# Substitutions in a minibinder against a Bacteroidia helix-turn-helix protein

Our target was a helix-turn-helix type 11 domain-containing protein from Bacteroidia.

Target sequence, possibly a single domain: MKMVDVLERMEESIHQASTGAPDEFARRLGISTRTLYNYLHFLRDRGAPILYSRARETYYYEFPGKMMIKFEPE

Starting minibinder: SFLSKLSDKQLDEFLNAAHNAIMDAFKEQVENGEIDTPESAALYEKFLGSGEKPTPEEAQEFWEELHAIDAAELAQ

The predicted pose of the binder on its target:
């Protein structure tokens, strides 16, 4: 599976707020939890407002937007 | 998906940046001792041990090997 496929699945799951907890999200993506955190760090560096909700067990975007060269609010 | 909205140039730049970021994070984690498995040490030596900057092609090969290590760990 290519990196672009992982990134598309990540963005879609975060956008839908349907990722699961970190270990479950990483498992669904076929990567280690460590690699997942590295991807999340990269996306956050690009401006994506990714938060984690313990109550909902999901990552989500604080406000709507899209990824380009960096995250842009709609 | 958001990636389908990018121009070909924007997608290439985004993916190149992503490959480099994952490689740099891995490199730091091995050097700091956060990762200490034999598989990770071998991957580090193969692509990062010389200190030279990898080409874009080498960065993609690096990611594919990292992904294989991750996938093998998940198959346990």

Every structure and binding outcome here was predicted, not measured.

## L74M

We began in the binder's third helix with L74M, which was predicted to bind worse than the starting design, our first template. Leu74 had rested against the target's Gly30 and Ile31. Methionine kept those contacts and reached the target's Arg27 too, so the contacts alone did not explain the decline. Its greater flexibility may have carried a cost.

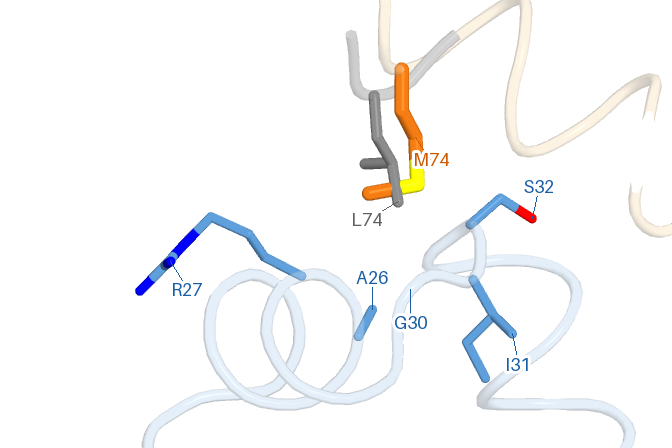
L74M beside target Arg27, Gly30 and Ile31, with the old side chain gray, the new one orange and target residues blue. Throughout, dashed lines are the polar contacts of just the one model drawn; the text goes by what most predictions agree on, which may be fewer bonds.

## A18P and D70E

Combining A18P in the first helix with D70E in the third was predicted to diminish binding greatly. Ala18 had touched the target's Met3 and Phe42, while Asp70 had hydrogen-bonded to its Ser32 and Thr35. The mutant could not be placed reliably on the target. Proline, a helix breaker, was the natural suspect, though this pair could not establish that.

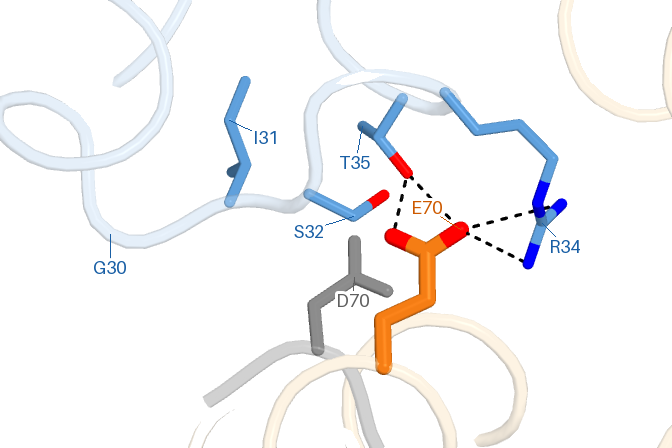
D70E near target Ile31, Ser32 and Thr35.

## L6W and A18V

With L6W in the opening loop and A18V in the first helix, the binder underperformed badly in silico. No dependable bound arrangement emerged. Leu6 had made no lasting contact, whereas Ala18 had sat against the target's Met3 and Phe42. A branched valine may have crowded that spot, but the bulky tryptophan could also have contributed.

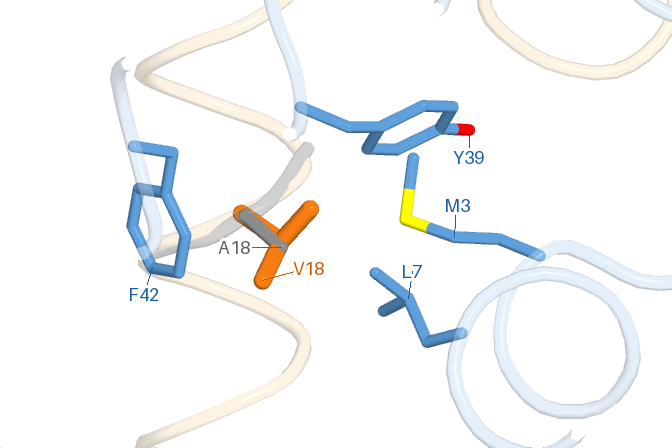
A18V among target Met3, Leu7, Tyr39 and Phe42.

## T55S

The loop substitution T55S was predicted to be harmless, leaving binding about the same. Neither threonine nor serine engaged the target steadily, so losing a methyl group presumably mattered little. The template kept Thr55.

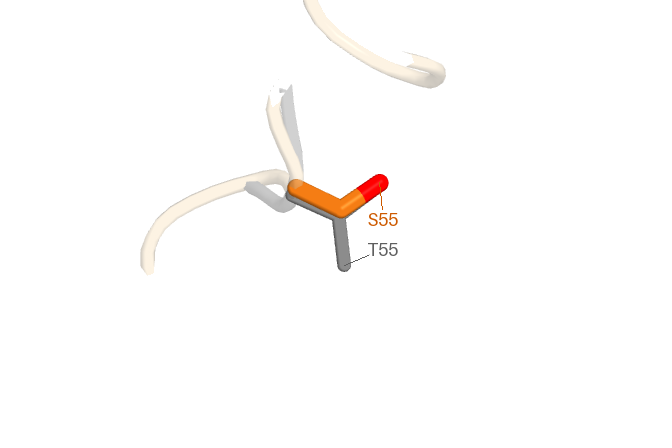
T55S, with no target residue near enough to show.

## F14W and A17I

The mutant bearing F14W and A17I, both in the first helix, was predicted to bind worse. Both original residues had leaned on the target's Phe42. Trp14 kept that contact and reached target Leu7 and Ile69, hydrogen-bonding to the latter's backbone. Ile17, although larger than alanine, only grazed target Phe42 and Arg46. Perhaps the added bulk seated the helix less well, and either substitution could have been responsible.

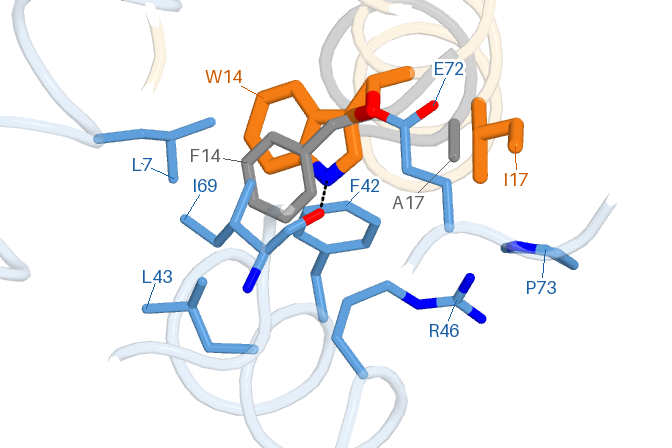
F14W and A17I with target Leu7, Phe42, Arg46 and Ile69.

## F14W and L66T

Pairing F14W with L66T in the third helix was predicted to be very harmful. Phe14 had met the target's Phe42, and Leu66 had just brushed its Thr35. The mutant's placement was too uncertain for us to read new contacts. Threonine suits helices less well than leucine and may have unsettled the binder, but its effect could not be separated from the tryptophan's.

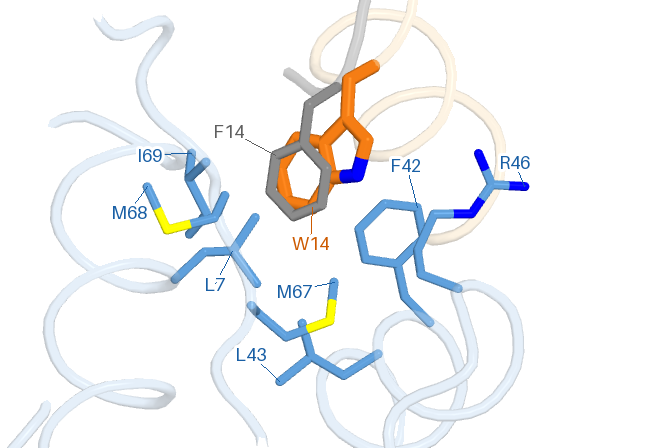
F14W near target Leu7, Phe42 and Ile69.

## I22V

On its own, I22V in the first helix was predicted to bind far worse. Ile22 had fitted against the target's Met3, Asn38 and Tyr39. Valine, just a carbon smaller, still met Met3 and Tyr39 but fell short of Asn38. So large a penalty for so modest a change suggested that reach mattered here.

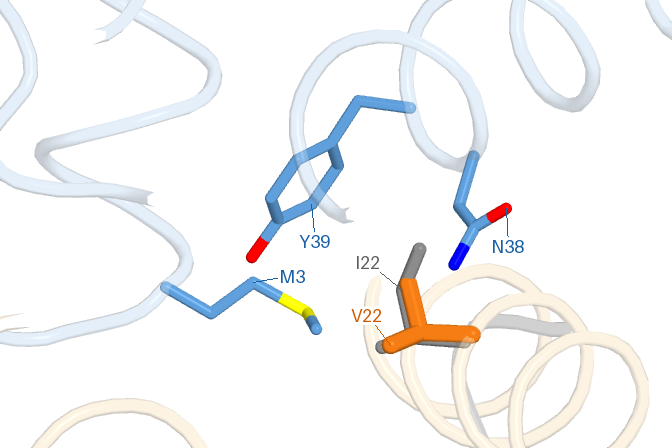
I22V facing target Met3, Asn38 and Tyr39.

## I22T

At the same position, I22T was predicted to diminish binding sharply. Threonine, similar in shape to valine, likewise kept the target's Met3 and Tyr39 and lost Asn38. Its hydroxyl brought no compensating hydrogen bond to the target. With both a polar and a nonpolar replacement faring poorly, their shortness seemed the likely cause.

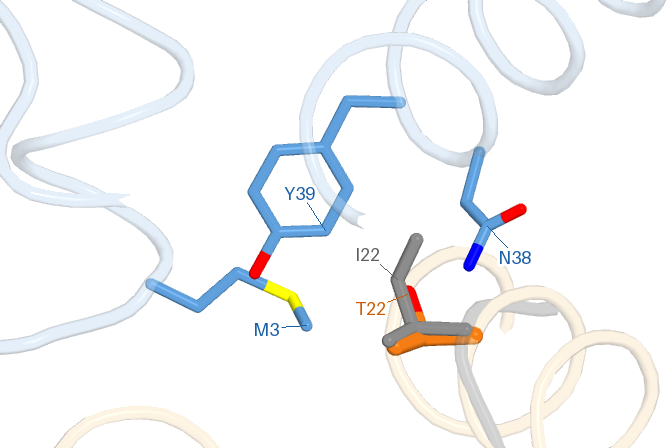
I22T beside target Met3, Asn38 and Tyr39.

## A18I

One helical turn away, A18I underperformed by a wide margin in silico. Isoleucine retained alanine's contacts with the target's Met3 and Phe42 and added its Leu7 and Tyr39. Meanwhile, binder Ile22 lost touch with target Met3, and binder Asp70 lost a hydrogen bond to target Ser32. The larger side chain may have wedged the surfaces out of alignment. The starting design remained the template.

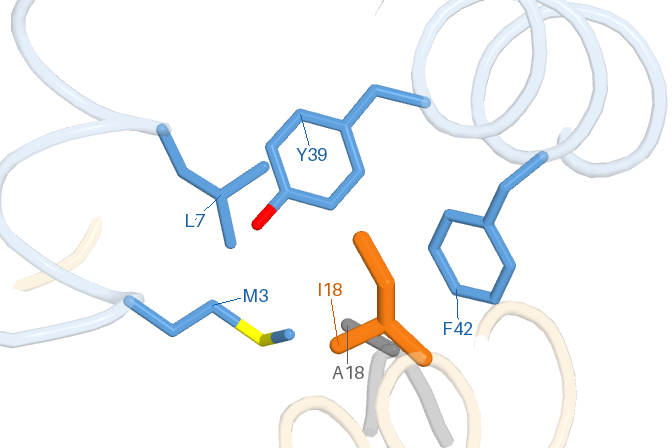
A18I amid target Met3, Leu7, Tyr39 and Phe42.

## H19Q and D70E

Together, H19Q in the first helix and D70E in the third were predicted to boost binding, and this mutant became the template. Gln19 lay against the target's Met3, as histidine had. Glu70 preserved the hydrogen bonds to target Ser32 and Thr35, whose hydroxyls, along with the serine's backbone amide, suit a carboxylate. Target Met3 also gained contact with binder Leu15 and lost it with Ile22. A subtle adjustment of fit may have helped, but neither substitution could be credited alone.

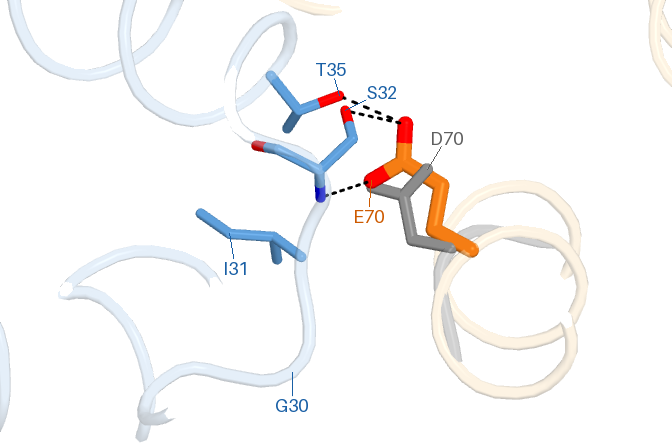
D70E alongside target Gly30, Ile31, Ser32 and Thr35.

## M23A

M23A, in the first helix, was predicted to bind about as well as the new template. Position 23 had no persistent target contact before or after, so its long side chain appeared dispensable even next door to Ile22. The substitution was not carried forward.

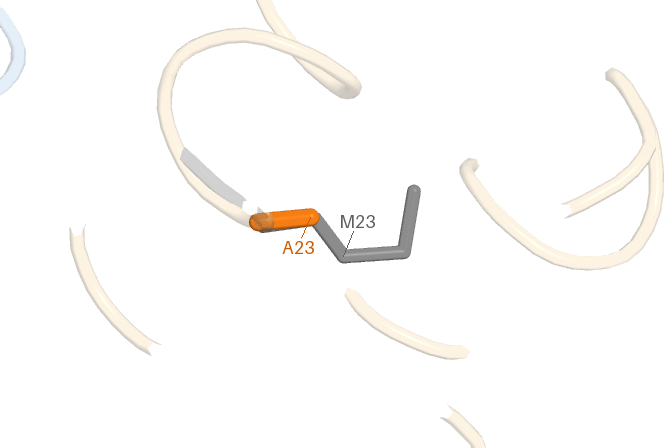
M23A, with no target residue within drawing distance.

## Q19L and I22W

The first-helix pair Q19L and I22W was predicted to be severely harmful. In the template, Gln19 had touched the target's Met3, and Ile22 its Asn38 and Tyr39. The mutant yielded no trustworthy model of the complex. Tryptophan may have been too large for the space, although replacing the polar glutamine could also have mattered.

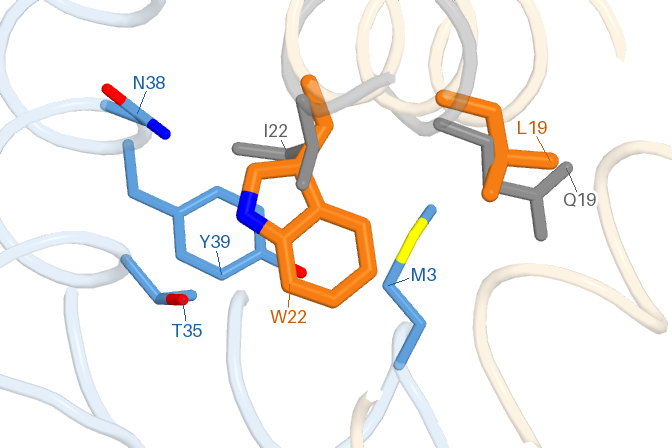
Q19L and I22W near target Met3, Asn38 and Tyr39.

## I22V with Gln19 and Glu70

Made in the updated template, I22V was predicted to bind much worse. Valine again held the target's Tyr39 but missed Asn38. Elsewhere, binder Leu15 and Ala18 let go of target Met3, and binder Trp63 traded its hydrogen bond to Tyr39 for one to the backbone of target Met1. Seeing the penalty in both backgrounds strengthened the case for isoleucine's extra length.

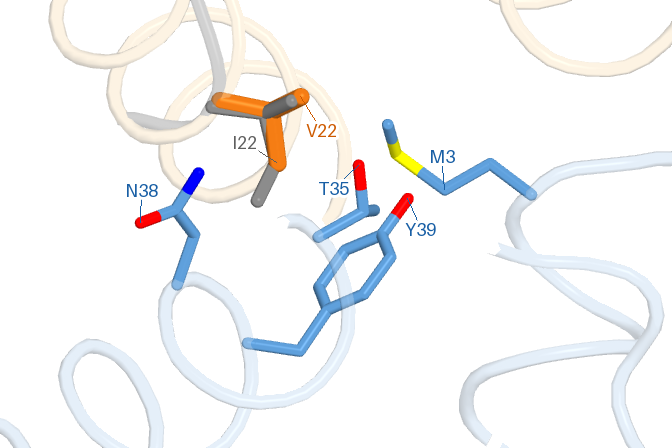
I22V with target Met3, Thr35, Asn38 and Tyr39.

## F14W

By itself, F14W underperformed heavily in silico. In this template, Phe14 had nestled against the target's Leu7, Phe42 and Arg46. Tryptophan exchanged Arg46 for target Ile69, including a backbone hydrogen bond, while binder Leu15 lost target Met3. The larger ring may have disturbed the first helix's fit by more than a new hydrogen bond could repay.

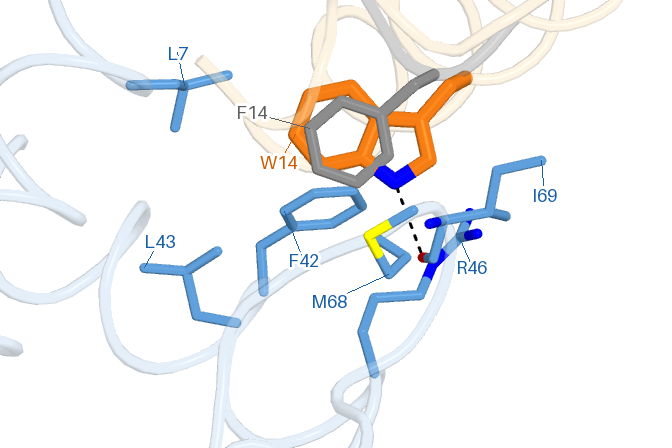
F14W among target Leu7, Phe42, Arg46 and Ile69.

## F2W and Q19K

Introducing F2W in the opening loop with Q19K in the first helix was predicted to diminish binding. Position 2 still touched the target's Glu11 and Met67, and position 19 still touched its Met3. The contacts therefore offered no explanation, and either the bigger ring or the new positive charge might have been at fault.

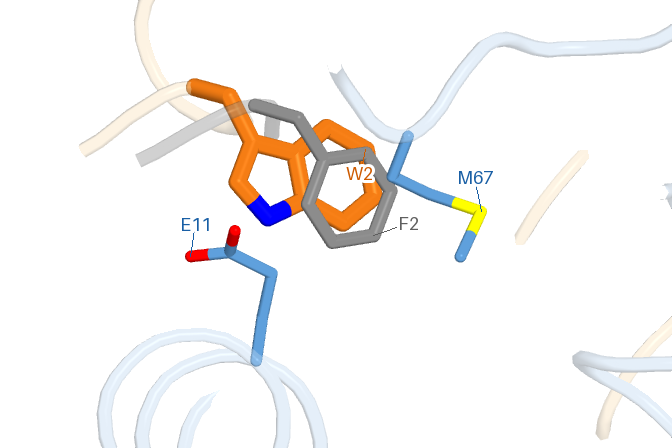
F2W next to target Glu11 and Met67.

## W63T

In the third helix, W63T was predicted to be helpful, and it joined H19Q and D70E in the template. Trp63 had covered the target's Lys2, Met3 and Val6 and hydrogen-bonded to its Tyr39. Threonine touched only Met3. However, binder Ile22 and His67 now met Met3 as Leu15 withdrew, and His67 hydrogen-bonded to the backbone of target Met1. Removing the large ring plausibly let these neighbors settle closer.

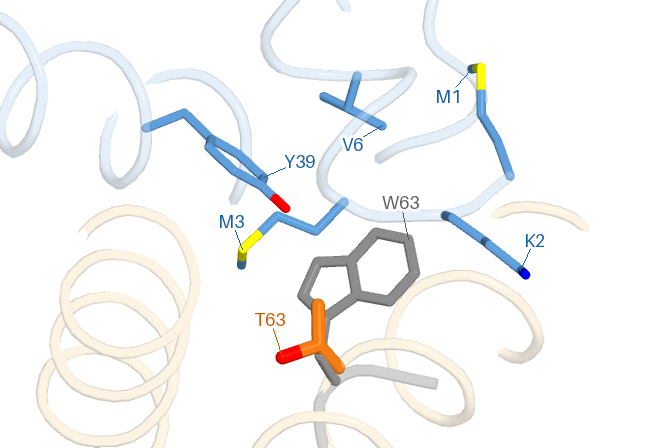
W63T beside target Met1, Lys2, Met3, Val6 and Tyr39.

## E70R

Further along that helix, E70R was predicted to bind far worse than the Thr63 template. Arginine still lay against the target's Ile31 and Ser32, but glutamate's hydrogen bonds to target Ser32 and Thr35 vanished, and binder Leu74 parted from Ile31. Arginine's positive side chain donates hydrogen bonds, whereas this site apparently called for an acceptor.

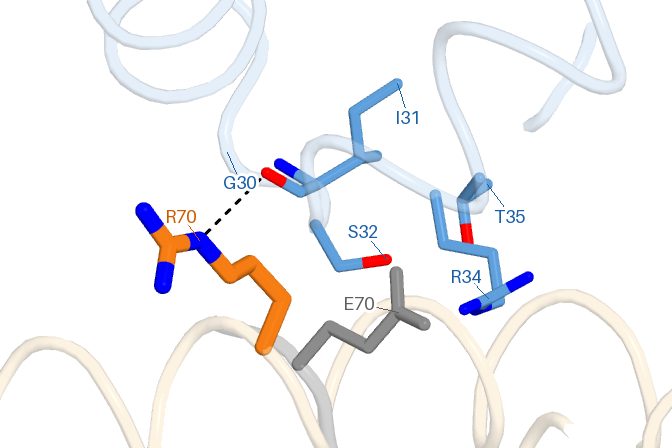
E70R near target Ile31, Ser32, Arg34 and Thr35.

## F2W and L66S

The combination of F2W in the opening loop and L66S in the third helix greatly underperformed in silico. Trp2 kept the target's Glu11 but moved from its Met67 to Leu43 and Met68, and binder Ser1 lost its hydrogen bond to target Glu8. Ser66 lacked even leucine's faint touch on target Thr35. A displaced loop, a weakened helix or both could have accounted for the result, and neither substitution was kept.

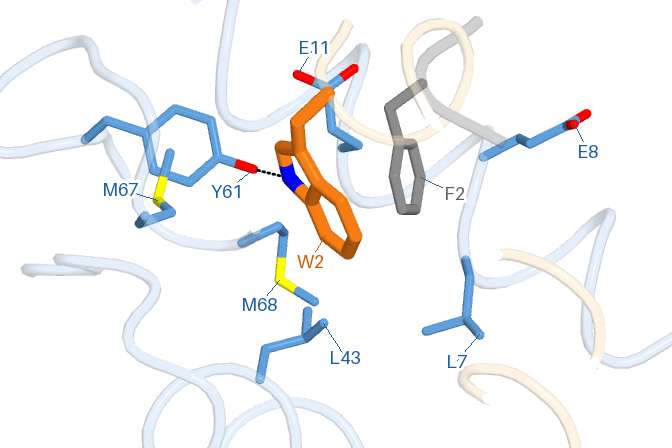
F2W with target Glu8, Glu11, Leu43, Met67 and Met68.

## The design with H19Q, D70E and W63T

The best design overall carried H19Q, D70E and W63T. It was predicted to bind far better than the starting design, and its interface was modelled with confidence.

Final sequence: SFLSKLSDKQLDEFLNAAQNAIMDAFKEQVENGEIDTPESAALYEKFLGSGEKPTPEEAQEFTEELHAIEAAELAQ

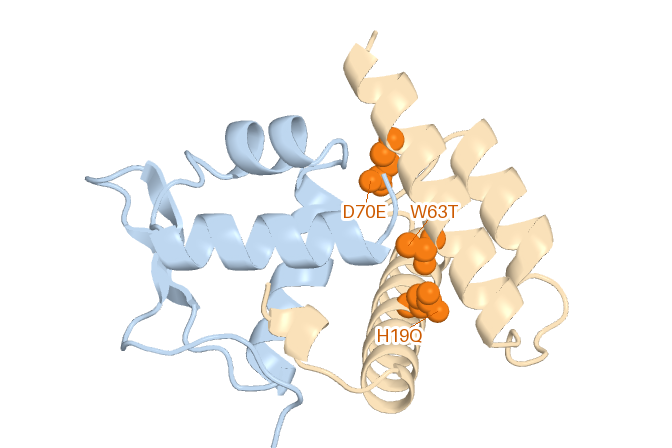
The whole final complex, with the target pale blue, the binder pale orange and the side chains changed by H19Q, W63T and D70E as orange spheres.

So what did this target want from a binder? The predictions favored a first helix fitted closely to the target's largely hydrophobic Met3, Tyr39 and Phe42 surface. That meant phenylalanine over tryptophan at binder position 14, a small alanine at 18, and isoleucine at 22, long enough to reach target Asn38. Alanine at 17 and neutral, polar glutamine at 19 also belonged to the best design, though they were varied only in pairs. The same caveat applied to Phe2 in the opening loop, which lay against target Glu11 and Met67.

On the third helix, the predictions favored a compact threonine at 63, apparently leaving room for His67, a carboxylate at 70 to accept hydrogen bonds from target Ser32 and Thr35, and leucine over methionine at 74. The things to avoid were extra bulk at 14 or 18, a shorter side chain at 22, and charge reversal at 70. In these models, a side chain that touched more of the target often served less well than one that left its neighbors room to fit.